# Fitting an antibody to a charged helical surface

How does a binder grip a surface where greasy side chains lie among charged ones? It has to cover the nonpolar patch while giving the nearby charges either a partner or access to water. That is the problem posed by a largely helical site on plasmid stabilization system protein, and the binder here is an antibody Fv. All structures and binding effects described come from a structure prediction model, with none tested in a laboratory.

Target sequence: MVEIIWTELALSDLNDIAEYIALENVVAAKQLVQTVFTKVERLADFPESGRVPPELEHLNYREVVVSPCRVFYKYDDAKVRILFVMRAERDLRRLMLTKQ

Starting design: VH: EVQLVQSGAEVKKPGESLKISCKGSGYDFTRSYIGWVRQMPGKGLEWMGYIRTRNSETRYSEKFKVQVTISADKSISTAYLQWSSLKASDTAMYYCARSLNGAYFRGMMHVWGQGTLVTVSS VL: DIVMTQTPLSLSVTPGQPASISCRSSQSLLDSNGDTDLHWYLQKPGQSPQLLIYEVSRRFSGVPDRFSGSGSGTDFTLKISRVEAEDVGVYYCMQAKNNRLTFGQGTKVEIK

Computed backbone of the complex, before any changes:
Amino acid sequence: MVEIIWTELALSDLNDIAEYIALENVVAAKQLVQTVFTKVERLADFPESGRVPPELEHLNYREVVVSPCRVFYKYDDAKVRILFVMRAERDLRRLMLTKQ
Amino acid sequence: EVQLVQSGAEVKKPGESLKISCKGSGYDFTRSYIGWVRQMPGKGLEWMGYIRTRNSETRYSEKFKVQVTISADKSISTAYLQWSSLKASDTAMYYCARSLNGAYFRGMMHVWGQGTLVTVSS
Amino acid sequence: DIVMTQTPLSLSVTPGQPASISCRSSQSLLDSNGDTDLHWYLQKPGQSPQLLIYEVSRRFSGVPDRFSGSGSGTDFTLKISRVEAEDVGVYYCMQAKNNRLTFGQGTKVEIK
Repeated sequence: MVEIIWTELALSDLNDIAEYIALENVVAAKQLVQTVFTKVERLADFPESGRVPPELEHLNYREVVVSPCRVFYKYDDAKVRILFVMRAERDLRRLMLTKQ
Repeated sequence: EVQLVQSGAEVKKPGESLKISCKGSGYDFTRSYIGWVRQMPGKGLEWMGYIRTRNSETRYSEKFKVQVTISADKSISTAYLQWSSLKASDTAMYYCARSLNGAYFRGMMHVWGQGTLVTVSS
Repeated sequence: DIVMTQTPLSLSVTPGQPASISCRSSQSLLDSNGDTDLHWYLQKPGQSPQLLIYEVSRRFSGVPDRFSGSGSGTDFTLKISRVEAEDVGVYYCMQAKNNRLTFGQGTKVEIK
């Protein structure tokens, strides 16, 4: 099976999104995290099943969408690395620039 | 890269004050918690408490609650552990660690400092 | 405070053989959401602790697949399928239920 590796940044991103949602609805925040982990675990069987994000065309990223989260990963050498997570309505291009 | 760099080793006498530091780099210092962990010579790890770096909210282990003060200065991305009056029993290695401490990732200490050795002796 | 009890406290293993470390809590670590904040750390000789396993069974980034965690409620296990020289050190379980963290006593793993 393909190994799934969560980076520190991706875990921090998911945690921040969940904590934001938890201000209003703790149950929904926790269900979101569980759903994200479940959907990402399917990549162990189907590592290339995520779509190519149009903003990152030609940069070898793939994503899994679990609303409101976009979960970005790369697949190589029998490993899926979960690289970062963002909310779907945020501008990915602007966010990538500030992370540089 | 995400790093925590701690201040250097200290040799102190009983009754003296001490403030040791933990400087974070490579990430937004305000997005996490900094925890402090004591390790007495030849002993295991003991959680002392944490600070939420965004708002300085603290929580202490009951054992350490009145013995130390945890603080942070987010303008220089630095957390502190402080004693007003050291005892010989405070001789130990002290680690800082970055923790998410969110509702789902509670207590996950995934980045650690190199440790600060504090020796308290007459 | 929740007491975490590890067994054994010391383990001497022939290289390539499996190792198993038990961690037992004084009360259930399962919260009302079905989550269990139980983590495993390794402290190699002369080094800071490092995270190995989070949330009972999830390997942290870069941790080899010979490490696995399991358990529920009050009983948890860390397994190393084939111990290597680089696995030497002290292993700690840690719980974080109710935002109060406690470590187990540690299990020292040595190569025979």

Antibody residues carry H: for the heavy chain or L: for the light chain, while residues without a prefix belong to the target. Numbering runs sequentially along each chain and follows no antibody scheme. Each mutant is made from the best design so far and compared with it, and its edits are kept only where stated.

## CDR-H3 and CDR-L2 against the helices

What does H:L100→A do in CDR-H3? Predicted affinity falls sharply. The leucine lies against L11, S12 and N15, whereas the alanine mutant cannot be placed reliably on the target. A lone methyl group is probably too short to cover this stretch of helix.

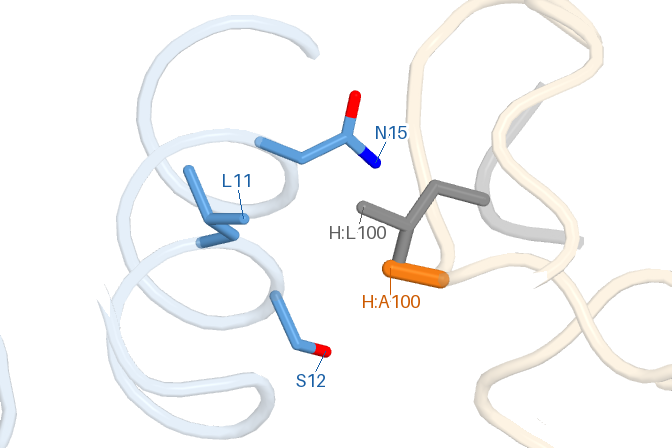
H:L100→A laid onto the earlier pose, with the old side chain gray, the new one orange, and target L11, S12 and N15 blue. Each close-up shows one of several predicted models, with close polar atoms joined by dashes; some don't hold up in repeat predictions, and the text doesn't count them.

How does H:Y104→W, further along the same loop, compare? It scores below the starting design. The tyrosine touches the nonpolar V33 and F37, and with tryptophan the binding geometry becomes uncertain. Both residues are aromatic, so the larger double ring may simply be harder to accommodate.

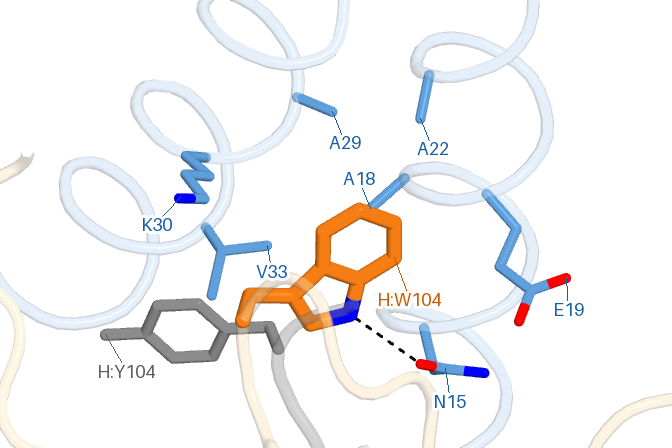
H:Y104→W with target residues including A18, A29, K30 and V33.

What follows from H:R98→N at the base of CDR-H3? The edit is expected to reduce affinity greatly. The arginine forms a salt bridge with E8, and no dependable complex emerges once it is replaced. Asparagine is short and neutral, so it likely lacks both the reach and the charge to partner this glutamate.

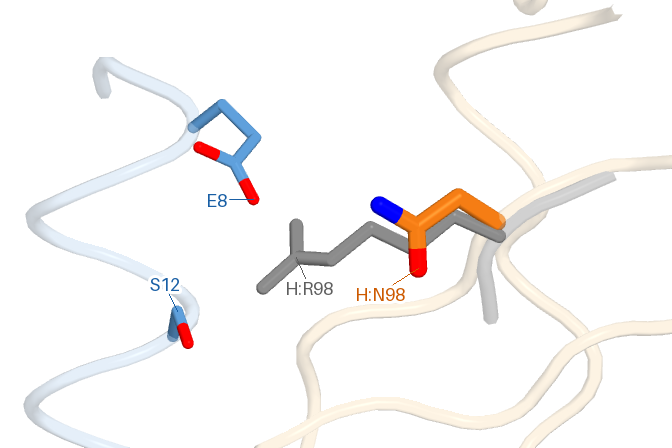
H:R98→N overlaid on the earlier pose beside target E8 and S12.

And L:R58→V, in CDR-L2? Predicted affinity is much lower. This arginine does two jobs, resting against F37 and pairing with the charge of E41, and the valine mutant has no well-defined binding mode. Valine offers a little nonpolar surface, but presumably cannot stand in for a long chain with a positive tip.

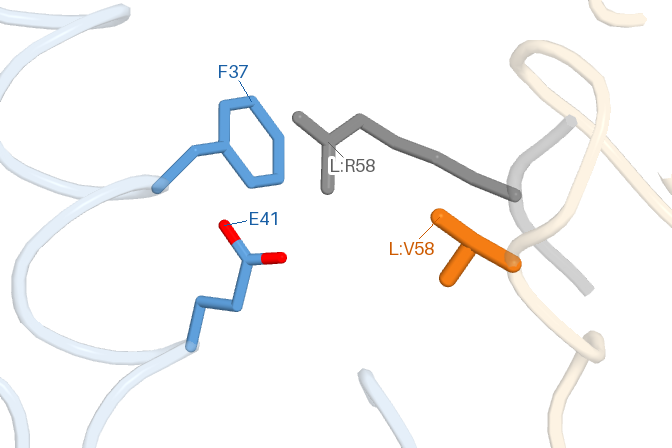
L:R58→V with target F37 and E41.

What happens when H:L100→F brings in an aromatic ring? Predicted affinity is about unchanged, and the leucine stays. Phenylalanine covers the same L11, S12 and N15. Elsewhere, H:R31 loses its salt bridge to D13 and the backbone of H:A103 loses its hydrogen bond to E19. The position seems to accept a larger hydrophobic group without any net benefit.

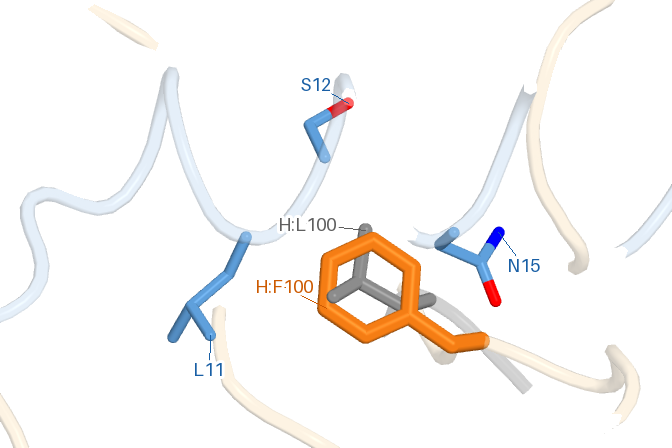
H:L100→F with target L11, S12 and N15.

## The CDR1 loops and their neighbours

How does the pair L:D35→N/L:N98→D fare? Predicted affinity rises, and this mutant becomes the best design so far. In CDR-L1, L:D35 only grazes K30 and Q34, and its replacement grazes Q34. Neither residue at L:98, in CDR-L3, keeps a contact with the target, though elsewhere H:Y104 now reaches A18. These small changes do not clearly explain the gain, and neither edit can be credited alone.

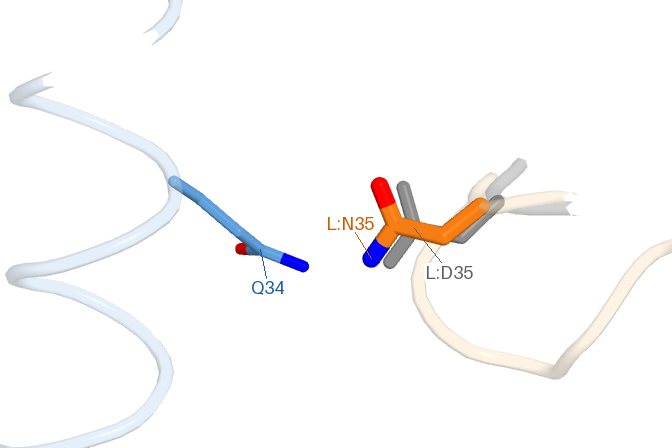
L:D35→N near target Q34, with the old binder laid onto the new pose.

With that pair carried forward, what does H:Y104→N do? It scores about level with the best design so far and is not adopted. The tyrosine sits among A18, A29, K30 and V33, whereas asparagine hydrogen-bonds to the backbone of D16 and leans on Y20. The antibody docks differently, so the tie is no evidence that asparagine can do the tyrosine's job in the same place.

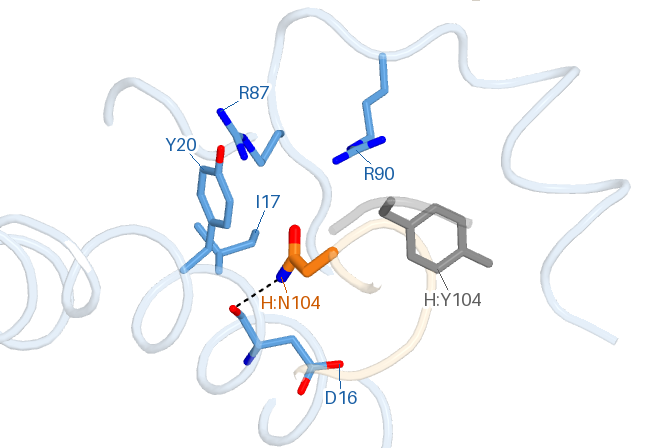
H:Y104→N near target D16, I17 and Y20, with the old binder superimposed on the new pose.

What about a nonpolar side chain, H:R98→L? This mutant is far inferior by the score. Here the arginine both pairs with E8 and hydrogen-bonds to S12, while the leucine version yields no trustworthy placement. A leucine side chain can form neither bond, which suggests that bulk alone is not enough at this position.

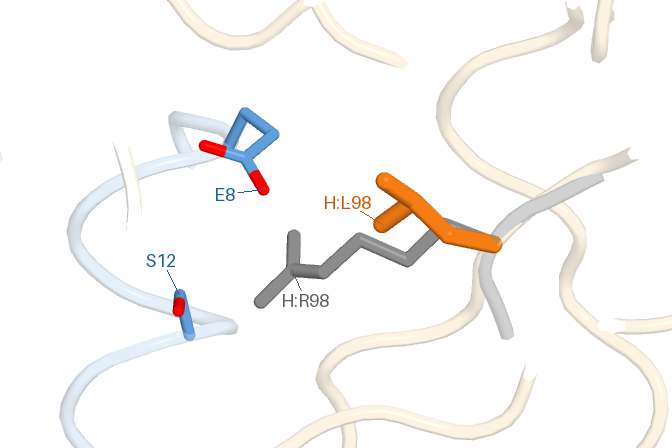
H:R98→L laid onto the earlier pose with target E8 and S12.

How does H:R31→K, an exchange of positive residues in CDR-H1, turn out? Predicted affinity falls. The arginine lies against D16, hydrogen-bonds to that residue's backbone, and uses its own backbone to bond with N15. Lysine makes a salt bridge with D16 instead, and L:F60 gains contact with L11. The new ion pair apparently does not make up for the lost packing and hydrogen bonds.

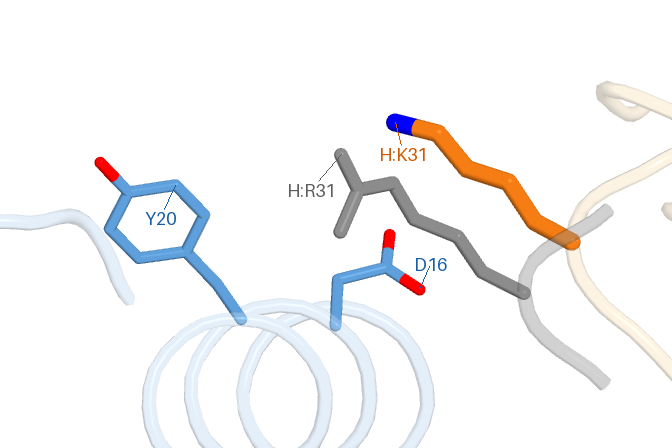
H:R31→K with target D16 and Y20.

## The CDR-H3 aromatics and the light-chain edge

What comes of H:F105→W/L:R59→K? Together the edits are expected to reduce affinity substantially. Beforehand, H:F105 contacts N15 and F37, and L:R59 forms a salt bridge with E3 on a target strand. Afterwards, the model cannot settle on a complex. Crowding by tryptophan or the shorter reach of lysine could be responsible, but this mutant does not separate them.

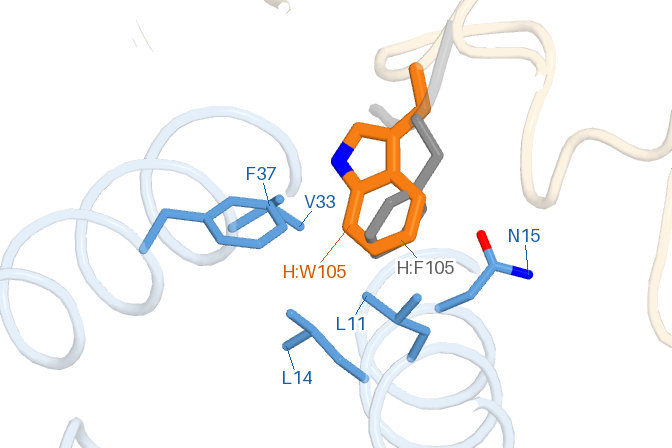
H:F105→W with target L11, L14, N15, V33 and F37.

Where does H:Y104→I/L:R59→G stand? It scores below the best design so far. Isoleucine keeps the tyrosine's contacts with K30 and V33 but not those with A18 and A29, and glycine gives up the bridge to E3. L:R58 also loses its bridge to E41. In exchange, L:N33 meets V26, L:F60 meets L11, and L:S61 hydrogen-bonds to the backbone of W6. The losses seem to outweigh these gains, though each edit's share is unknown.

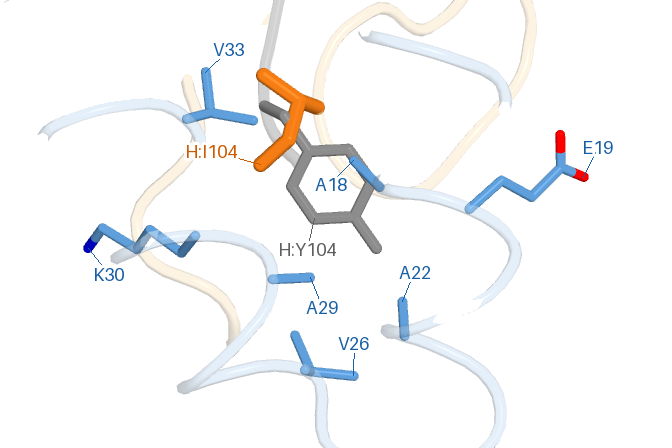
H:Y104→I with target residues including A18, A29, K30 and V33.

What is the effect of H:M109→Y, late in CDR-H3? Predicted affinity is higher, and the edit joins the best design so far. Neither methionine nor tyrosine makes lasting contact with the target, but the antibody shifts. H:N101 and the backbone of H:G102 gain hydrogen bonds to N15, H:Y104 trades contact with A18 for Q34, and H:H110 stops packing against E8. The effect is probably indirect, arising from how the loop is held.

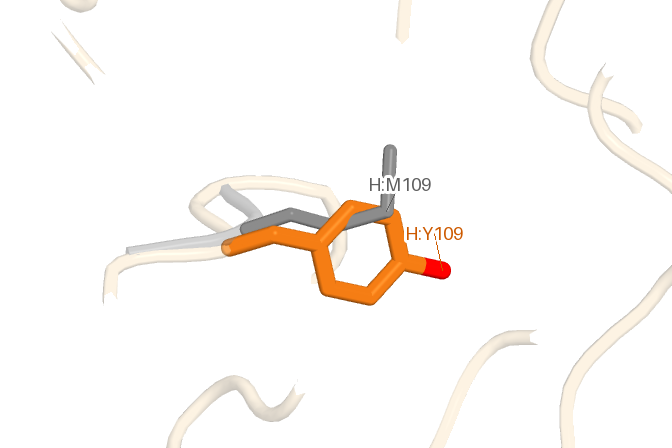
H:M109→Y with the old binder laid onto the new pose and no target residue near enough to draw.

What does L:N33→S change in CDR-L1? Predicted affinity rises sharply, making this the best design so far. Serine does what asparagine did, touching V27 and K30 and hydrogen-bonding through its backbone to Q31. H:A103 gains contact with K30, while L:N35 and L:E55 lose hydrogen bonds to Q34. A smaller side chain may let the loops sit more comfortably on the helix, but the contacts alone do not explain so large a gain.

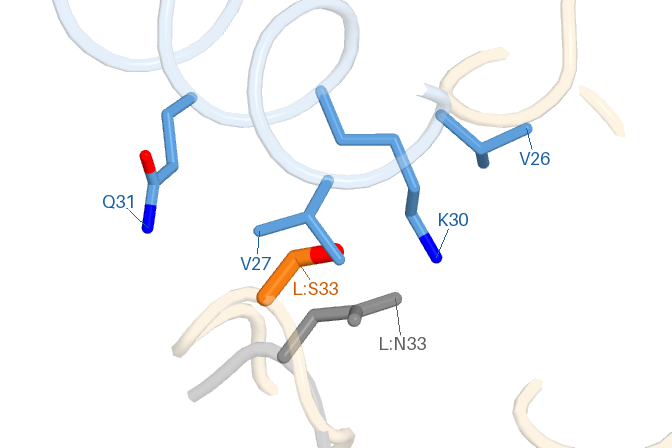
L:N33→S with target V26, V27, K30 and Q31.

With that serine in place, how does H:Y104→W/H:Y109→M compare? It is far inferior by the score, and its position on the target is uncertain. H:Y104 spans K30, V33, Q34 and F37 in the parent, while H:Y109 has no steady target contact. Tryptophan at H:104 and methionine at H:109 each score below tyrosine in earlier comparisons, so both edits plausibly contribute.

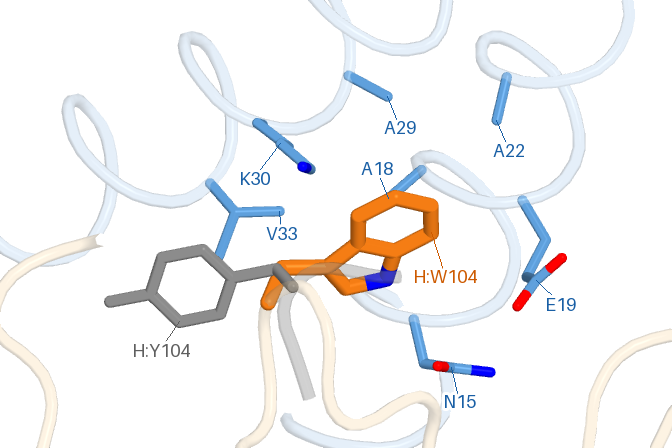
H:Y104→W with target residues including N15, E19, K30 and V33.

## The heavy chain along the acidic helix

What happens with H:L100→Y? Predicted affinity falls steeply. Tyrosine retains the leucine's contacts with L11, S12 and N15, and also touches and hydrogen-bonds to E8, while H:H110 loses its own hydrogen bond to that glutamate. Since phenylalanine is tolerated in the starting design, the hydroxyl is the likely culprit, perhaps disturbing the bonds around E8. An added contact need not help if it displaces another.

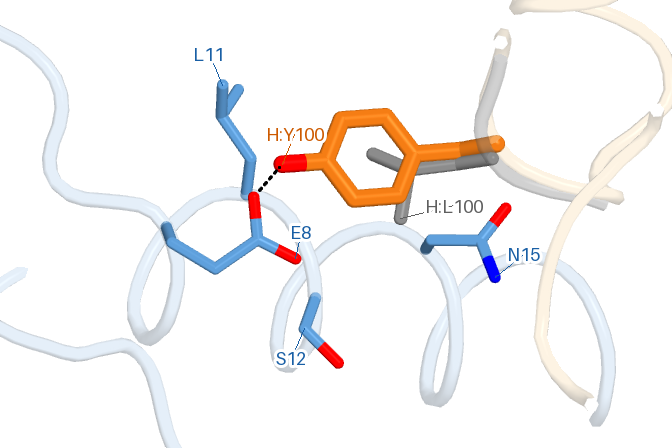
H:L100→Y with target E8, L11, S12 and N15.

How does H:R52→H/H:G102→Q come out? Predicted affinity stays about the same, so neither edit is kept. In CDR-H2, histidine gives up the arginine's salt bridge with E19. Glutamine preserves the glycine's backbone hydrogen bond to N15 and adds packing against N15, A18 and E19. New links also join the H:N101 backbone to N15, L:D37 to K30, and L:E55 to Q34. The gains and the loss may cancel, or each may matter little.

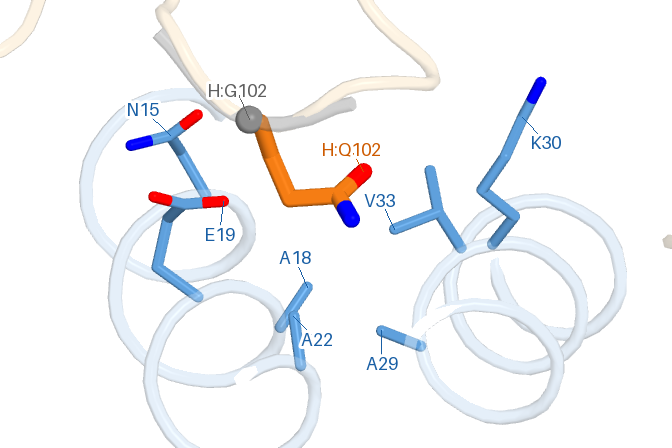
H:G102→Q with target residues including N15, A18 and E19.

What about the small, polar serine of H:R98→S? The mutant scores far below the best design so far. The salt bridge to E8 goes with the arginine, and no convincing bound arrangement remains. Serine thus behaves like asparagine and leucine, which points to a need for a long, positive side chain here.

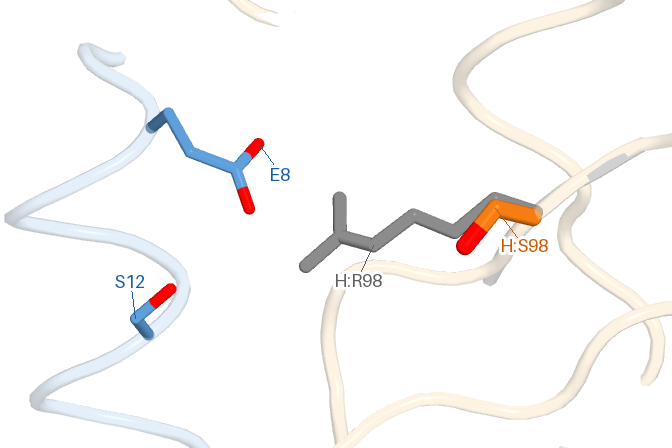
H:R98→S overlaid on the earlier pose with target E8 and S12.

And the combination H:R52→K/H:R98→N? It is expected to reduce affinity greatly. In the parent, H:R52 pairs with E19 and H:R98 with E8, but the mutant cannot be docked with any assurance. H:R98→N alone causes a large predicted loss in the starting design and could account for this one, leaving the lysine's effect unresolved.

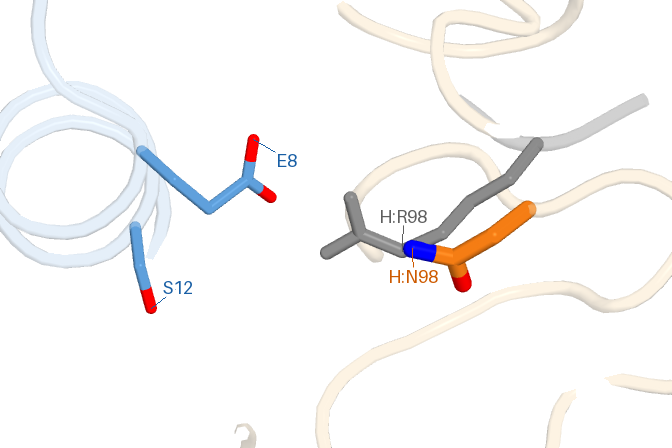
H:R98→N with target E8 and S12.

## The whole interface

Which design leads overall? It is the one carrying H:M109→Y/L:N33→S/L:D35→N/L:N98→D. Its predicted affinity is far higher than that of the starting design, and its interface is modelled with confidence.

Its sequence: VH: EVQLVQSGAEVKKPGESLKISCKGSGYDFTRSYIGWVRQMPGKGLEWMGYIRTRNSETRYSEKFKVQVTISADKSISTAYLQWSSLKASDTAMYYCARSLNGAYFRGMYHVWGQGTLVTVSS VL: DIVMTQTPLSLSVTPGQPASISCRSSQSLLDSSGNTDLHWYLQKPGQSPQLLIYEVSRRFSGVPDRFSGSGSGTDFTLKISRVEAEDVGVYYCMQAKDNRLTFGQGTKVEIK

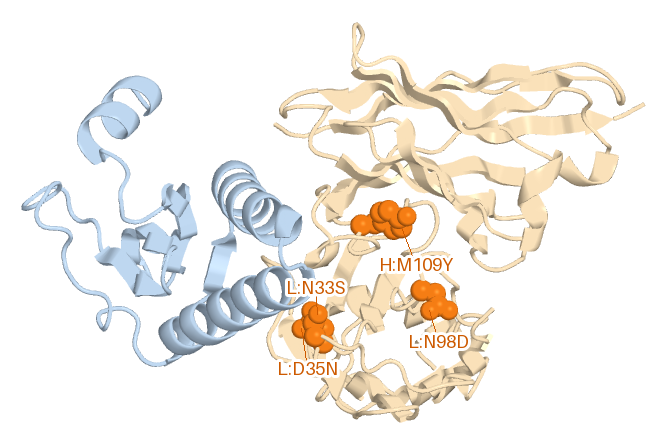
The whole final complex, with the target pale blue, the binder pale orange, and side chains that differ from the start as orange spheres.

What does this target want from a binder? Along the acidic helix, the predictions favor long, positive side chains, above all H:R98 facing E8. At H:31, beside D16, arginine is preferred to lysine. H:R52 pairs with E19, though it can be replaced without a predicted loss when H:G102→Q accompanies the change. On the other helix, L:R58 supplies both a charge for E41 and a surface for F37.

Between these charges, the predictions favor well-fitted nonpolar and aromatic groups: leucine or phenylalanine at H:100 over L11, and H:Y104 and H:F105 against V33 and F37. They also favor a small serine at L:33 beside V27 and K30, tyrosine at H:109 away from direct contact, and L:N35 with L:D98 as a pair.

The changes they count against are neutral replacements for H:R98, valine at L:58, alanine or tyrosine at H:100, and tryptophan at H:104. Tryptophan at H:105 and replacements for L:R59 are also suspect, though they appear only alongside other edits. In these models, matching each side chain's size and charge to its site matters more than adding contacts.